Designing a minibinder for a DUF1987 protein

The target is a DUF1987 domain-containing protein from Bacteroidales.

Target sequence: MKPLHIKARKDSPEISFDPNSGSFYLIGVSHPENVTTFYEPVLKWFLDFKDEIEKNGLGSQDKEITLRFFFKYINSASYKYMVTLFQLLQELFEIGVKIKIVWNYEPGDEDMAESGFELVEYSGLKAPFVCEESEELI

Starting binder: NEKKIEEKKKYLGVDLETVNIRLSLMRKLAGEAGNAGKMQETVDEAEENPGFVSFDWLDEKISEFRKVLRKLKQ

Co-folded model of the target and the binder:
Amino acid sequence: MKPLHIKARKDSPEISFDPNSGSFYLIGVSHPENVTTFYEPVLKWFLDFKDEIEKNGLGSQDKEITLRFFFKYINSASYKYMVTLFQLLQELFEIGVKIKIVWNYEPGDEDMAESGFELVEYSGLKAPFVCEESEELI
Amino acid sequence: NEKKIEEKKKYLGVDLETVNIRLSLMRKLAGEAGNAGKMQETVDEAEENPGFVSFDWLDEKISEFRKVLRKLKQ
Repeated sequence: MKPLHIKARKDSPEISFDPNSGSFYLIGVSHPENVTTFYEPVLKWFLDFKDEIEKNGLGSQDKEITLRFFFKYINSASYKYMVTLFQLLQELFEIGVKIKIVWNYEPGDEDMAESGFELVEYSGLKAPFVCEESEELI
Repeated sequence: NEKKIEEKKKYLGVDLETVNIRLSLMRKLAGEAGNAGKMQETVDEAEENPGFVSFDWLDEKISEFRKVLRKLKQ
């Protein structure tokens, strides 16, 4: 799989999906001017990964992927793409991908913590999920 | 055609799921603010017709409710 790297901007998060380094995260603020244009390649990366697994099997994919989310702020349009992404992560889990999801929130941001648990509930995610308080954003 | 209809149906469901989650947040914020003003009525009306609730409206109302809470907490 070709890595996906997107630099953080004022209104959009940093994204790294890199199987070579094992670095998988979305970090920052999300209210991009064009939410669809920003998130389509993010969803496509995991759709392509699913297609590769379905075509070629798991192969040597025996290592757990830990995907980390750390949003300082997220608008409703971006959150919709998180619901879709969590549904896709569940599909990967169902075909045997070893995946763990870590949802981080800042100290005192209980609403963000709850947003993570609600993503699990409404997406039907059964993959391992952990909600963690963290002071580190970078 | 049937593929496009099926995709639209899935996409619409994700929109409604998102709306319902964000309305649940609004209800929690309203309760924390003691249902100040018309907060409860605002949430009640939106929950009755979630298919007509826009994301921009949700973001606006969530921001408004949080501002009220911030003033109540100092």

Every structure and outcome here is computed rather than measured, with each design judged by a score for its predicted interface.

1. What does Glu32Leu do in the binder's second helix? It gives a better predicted binder, which becomes the current lead. Glu32 sits near target Asp111, while leucine has no steady contact, so the gain probably reflects relief of charge repulsion. Elsewhere, binder Tyr11, Leu29 and Arg66 gain contacts with target Thr84, Asp111 and Asp109, respectively.

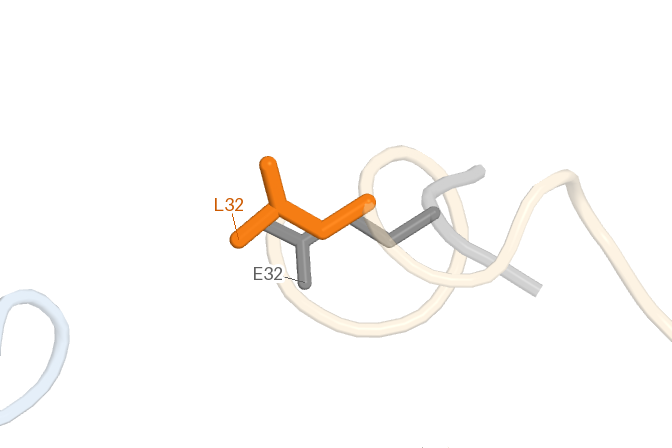
Glu32Leu, with the old side chain gray and the new one orange; target residues, otherwise blue, are too distant to appear. Dashes in these pictures mark polar contacts in a single prediction; some don't hold up in repeat predictions, and the text doesn't count them.

2. How does the same helix take Glu17Leu/Ile21Tyr/Arg22Thr? This design is far inferior by the score. In the lead, binder Ile21 rests against target Tyr79, Glu118 and Tyr122, while Glu17 hydrogen-bonds to target Gln87, and Arg22 to target Ser76 and the Ile74 backbone. The variant cannot be placed reliably, so crowding and lost bonds are only plausible causes.

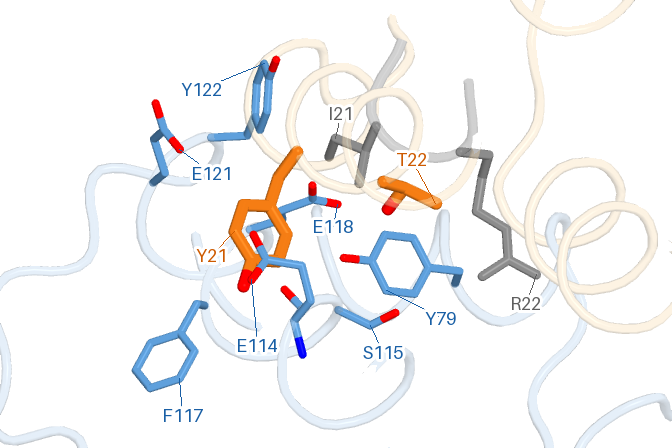
Ile21Tyr/Arg22Thr overlaid on the earlier pose, near target Tyr79, Glu118 and Tyr122.

3. What about Val14Phe/Phe55Lys, in a loop and the fourth helix? Predicted binding is much poorer, with no dependable pose. Both original residues touch target Lys80, and a lysine at binder position 55 might repel it, though either swap could be responsible.

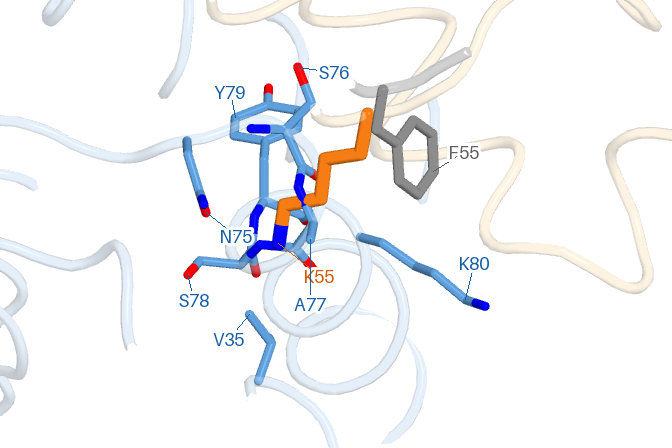
Phe55Lys overlaid on the earlier pose, near target Ser76, Ala77 and Lys80.

4. Suppose the only swap is Leu25Glu, in the second helix? The result is far inferior by the score. Binder Leu25 lies against target Asp111, so glutamate may bring like charges together in this setting, but its placement is uncertain.

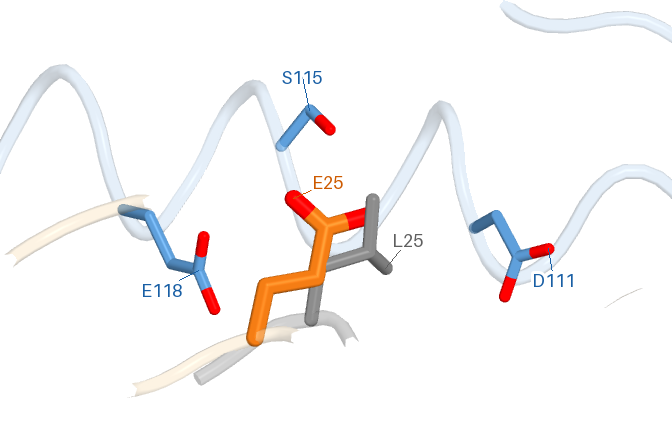
Leu25Glu with target Asp111, Ser115 and Glu118.

5. How does Lys3Arg/Asp59Asn fare? It is a much poorer predicted binder and docks unconvincingly. Binder Lys3, in the first helix, has no steady partner, whereas Asp59, in the fourth, hydrogen-bonds to both backbone and side chain of target Ser76. Suspicion falls on asparagine, which replaces an accepting oxygen with a donor group.

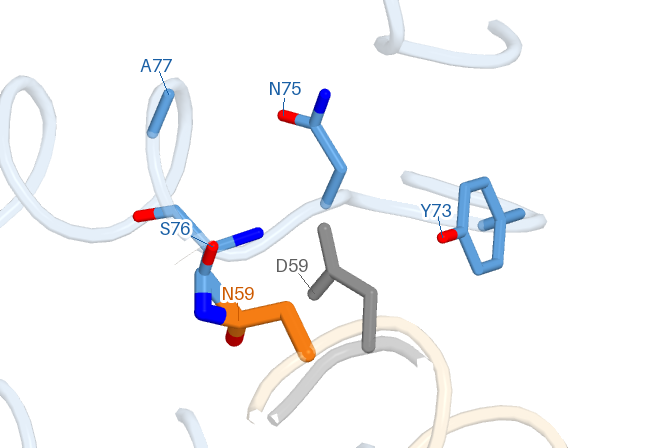
Asp59Asn with target Asn75, Ser76 and Ala77.

6. What comes of enlarging a ring with Phe55Trp? The design is inferior by the score. Tryptophan covers target Ser76, Ala77 and Lys80 just as phenylalanine does, so the contacts leave the decline unexplained.

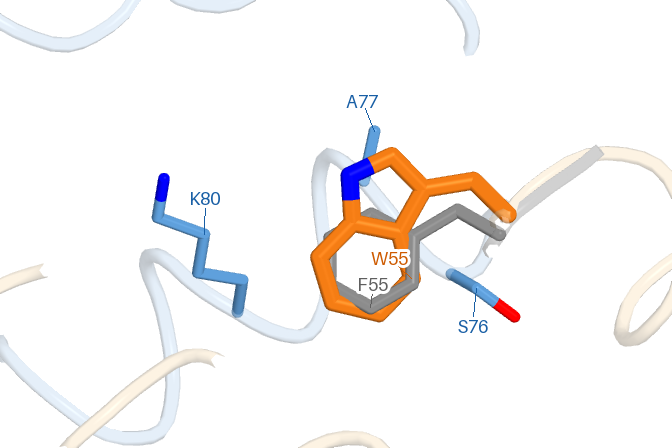
Phe55Trp with target Ser76, Ala77 and Lys80.

7. And Asp59Arg/Arg66Lys, both in the fourth helix? This pair is far inferior by the score, and its pose is unresolved. Arginine cannot accept hydrogen bonds as binder Asp59 can at target Ser76, and the shorter lysine may miss Arg66's salt bridges to target Asp109 and Asp111.

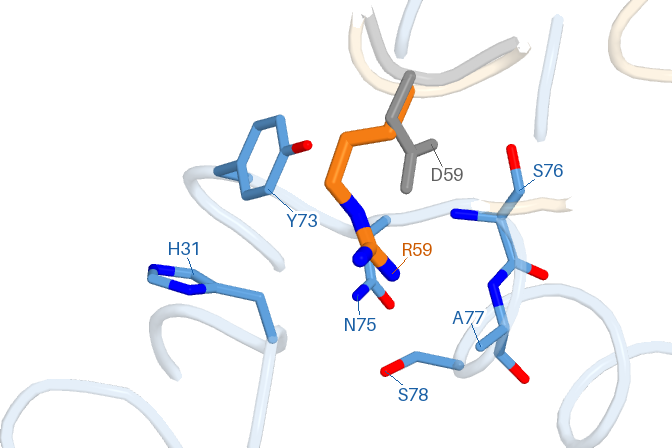
Asp59Arg overlaid on the earlier pose, near target Asn75, Ser76 and Ala77.

8. What happens when Glu7Tyr/Leu25Asp/Leu58His alters three helices? A much poorer predicted binder results, without a trustworthy placement. Binder Glu7 and Leu58 only graze target Leu47 and Ser76, while Leu25 meets target Asp111. An acid there may again be costly, but the effects cannot be separated.

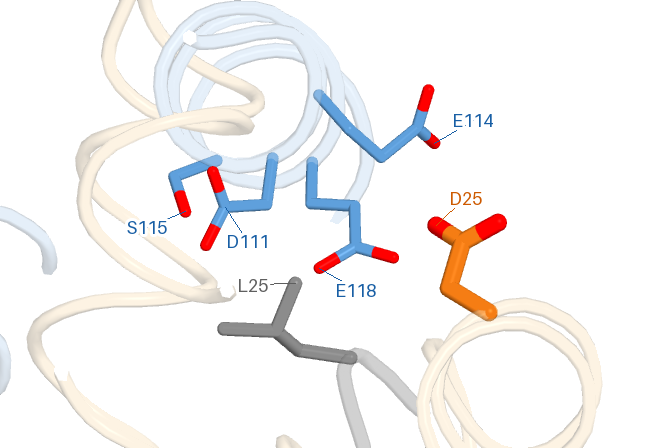
Leu25Asp overlaid on the earlier pose, near target Asp111, Glu114 and Glu118.

9. Where does Lys3Arg/Thr18Arg/Arg66Gln land? By the score, it is far inferior. Binder Thr18, in the second helix, nestles against target Tyr79 and Lys80, where a long cation may fit badly, and glutamine cannot keep binder Arg66's salt bridges. No reliable structure emerges to check either idea.

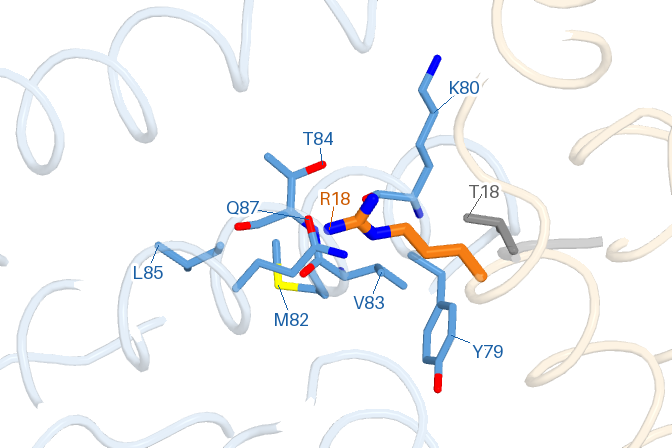
Thr18Arg overlaid on the earlier pose, near target Tyr79, Lys80 and Val83.

10. What is the effect of Tyr11Ile/Leu58His? Predicted binding is much poorer, and the docking is uncertain. The first helix gives up a ring that leans on target Thr84, while binder position 58 turns more polar beside target Ser76. Either could matter.

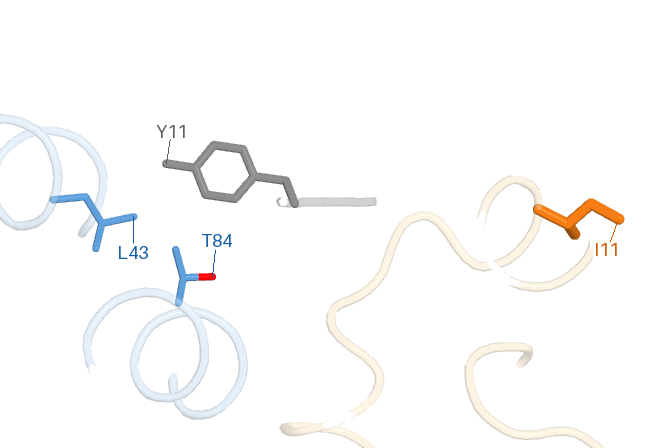
Tyr11Ile overlaid on the earlier pose, near target Leu43 and Thr84.

11. How about Lys4Tyr/Asn20Lys, in the first and second helices? This design is superior by the score and becomes the current lead. Neither original residue has a steady partner, but Tyr4 now lays its ring against target Lys44 and Leu47, while Lys20 stays free. Binder Lys3 and Lys8 also gain salt bridges to target Asp51 and Glu40. A better anchored first helix is the likely reason, although neither swap is tested alone.

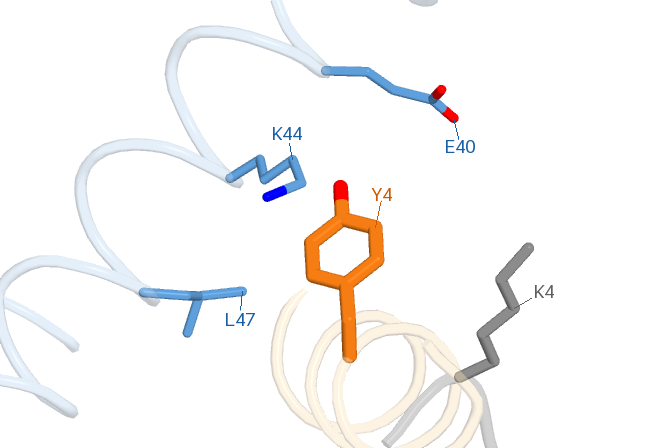
Lys4Tyr with target Glu40, Lys44 and Leu47, the old binder overlaid on the new pose.

12. What does Tyr11Gly/Leu12Val/Leu25Glu do to this lead? It yields a much poorer predicted binder with no settled pose. In the lead, binder Tyr11 touches target Leu47, Thr84 and Leu88 and hydrogen-bonds to target Lys50 and Glu91. Glycine removes that whole side chain, although both leucine swaps may share the blame.

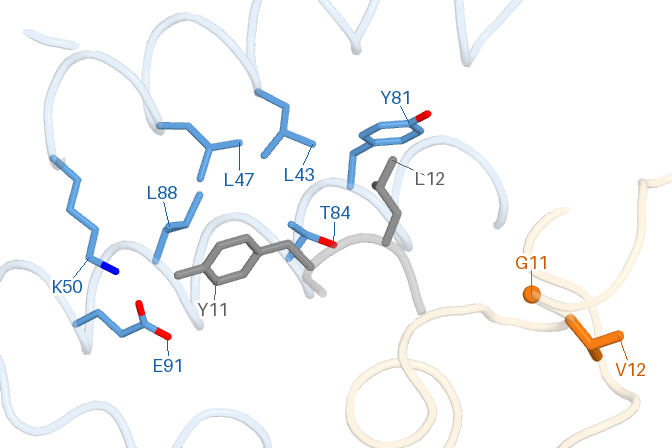
Tyr11Gly/Leu12Val overlaid on the earlier pose, near target Leu43, Leu47, Thr84 and Glu91.

13. And just Leu12Val/Leu25Glu? The design is still far inferior by the score. In the binder's loop, the shorter valine loses Leu12's hold on target Leu43 and Tyr81. Binder position 25 trades packing against target Asp111 for a hydrogen bond to target Ser115.

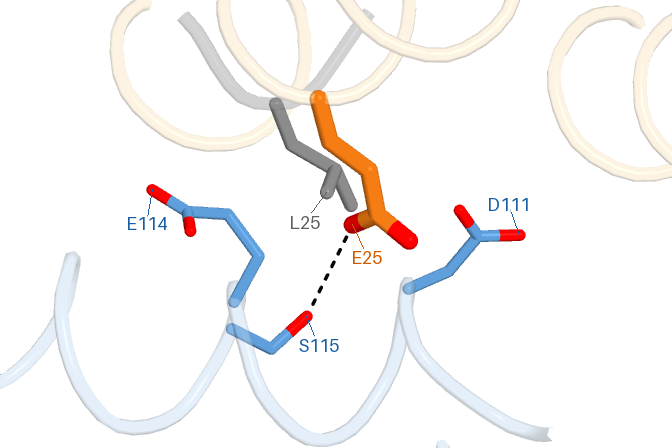
Leu25Glu with target Asp111, Glu114 and Ser115.

14. How does Leu25Glu alone behave in the current lead? It again gives a much poorer predicted binder. Glu25 bonds to target Ser115 but sits near the negative Asp111, and binder Arg66 loses its salt bridge to target Asp109. In these surroundings, the new bond apparently fails to repay the disruption.

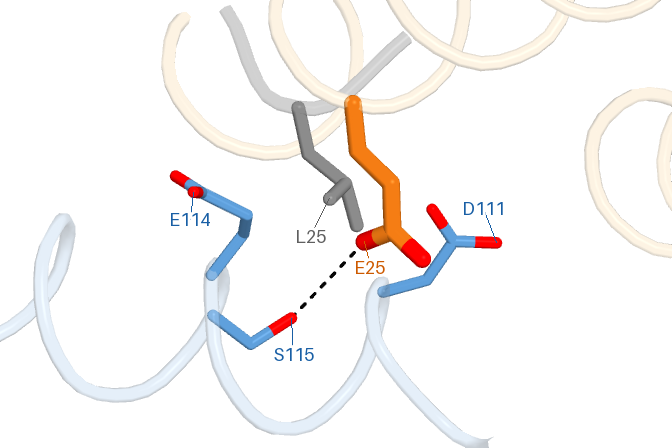
Leu25Glu beside target Asp111, Glu114 and Ser115.

15. What follows from Glu7Lys/Val14Ile/Arg22Gln? The score marks it as far inferior. Binder positions 7 and 14 keep their partners, but Gln22 retains only the bond to target Ser76, losing the target's Ile74 backbone and Tyr79. Arginine's reach probably matters, though binder Tyr11 also slips off target Leu47.

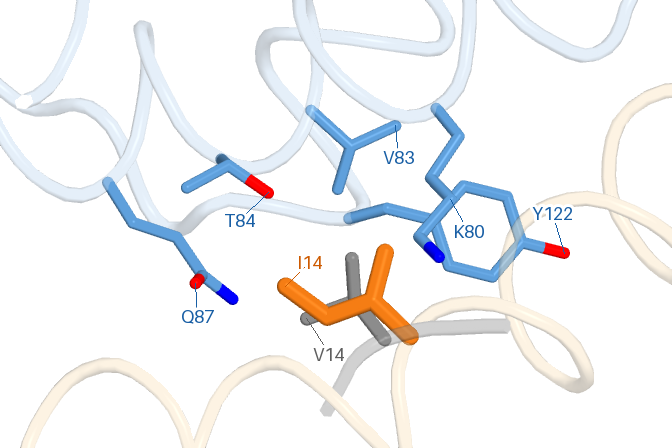
Val14Ile with target Lys80, Val83 and Thr84.

16. What does an added hydroxyl do in Phe52Tyr? The design is about level by the score, and the lead stands. Neither ring at this binder loop position steadily touches the target, which fits the lack of effect.

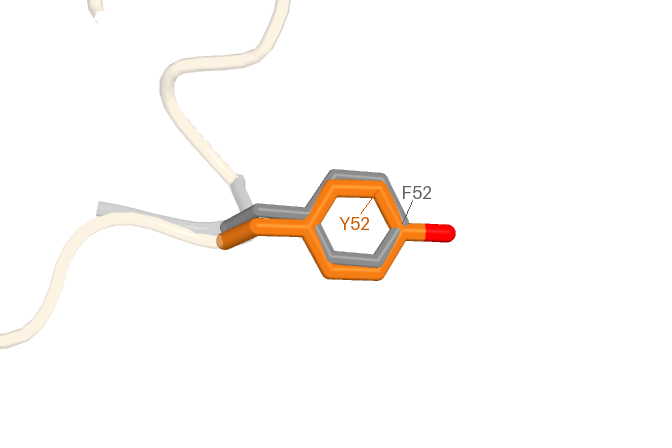
Phe52Tyr, with no target residue near enough to draw.

17. How does Lys3Arg/Ile62Phe/Lys73Val compare? It is a poorer predicted binder. Arg3 keeps the salt bridge to target Asp51, and binder position 62 stays out of contact, but Val73, in the fourth helix, forfeits a bridge to target Glu110. That loss may contribute, as may reduced packing between binder Asp59 and target Ser76.

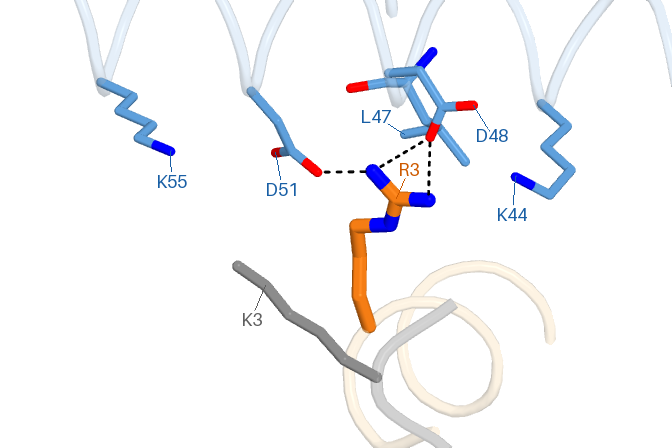
Lys3Arg with target Leu47 and Asp51.

18. What about Val14Thr/Leu25Glu/Leu29Val? This combination is superior by the score and becomes the current lead. Thr14 only brushes target Lys80, where valine packed against it and Val83, and Val29 keeps leucine's contact with target Asp111. Glu25 still sits near that acid and bonds to target Ser115, but now also packs against target Glu114 and Ser115. Binder Lys28 shifts a salt bridge from target Glu114 to Glu121. Since Leu25Glu alone does badly, one or both companion swaps must matter, perhaps by letting the second helix settle differently.

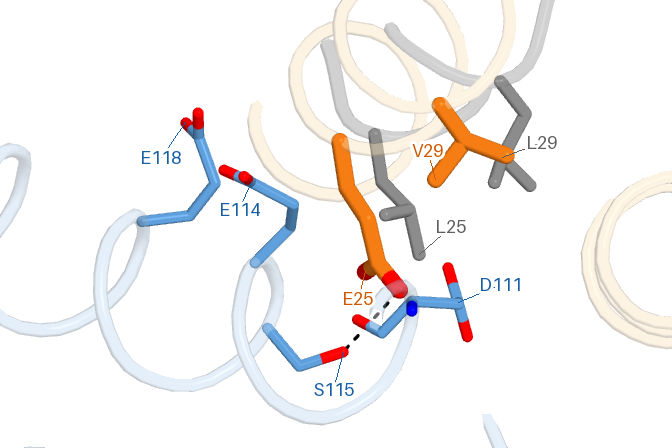
Leu25Glu/Leu29Val with target Asp111, Glu114, Ser115 and Glu118.

Design 18 is the best overall and a far better predicted binder than the start, carrying Lys4Tyr/Val14Thr/Asn20Lys/Leu25Glu/Leu29Val/Glu32Leu.

Final binder: NEKYIEEKKKYLGTDLETVKIRLSEMRKVAGLAGNAGKMQETVDEAEENPGFVSFDWLDEKISEFRKVLRKLKQ

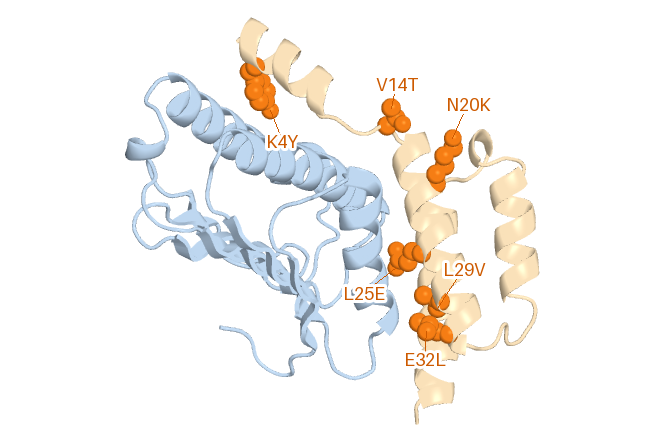
The final complex, with the target pale blue, the binder pale orange and side chains that differ from the start as orange spheres.

So what does this target want? In the binder's first helix, the predictions favor tyrosines at positions 4 and 11 around target Leu47, with lysines pairing with target Glu40, Asp51 and Glu91. Around target Ser76, Tyr79 and Lys80, they favor keeping binder Thr18, Ile21 and Phe55 for packing, and Arg22 and Asp59 for hydrogen bonds, though most of that evidence comes from combined swaps. The target's acidic stretch from Asp109 to Glu121 suits positive side chains at binder positions 28, 66, 70 and 73, and an uncharged one at 32.

The predictions argue against tryptophan at binder position 55, and more tentatively against new positive charges near target Lys80. An acid at binder position 25 is disfavored alone, yet glutamate there belongs to the best design alongside Thr14 and Val29, so a swap needs judging together with those that accompany it.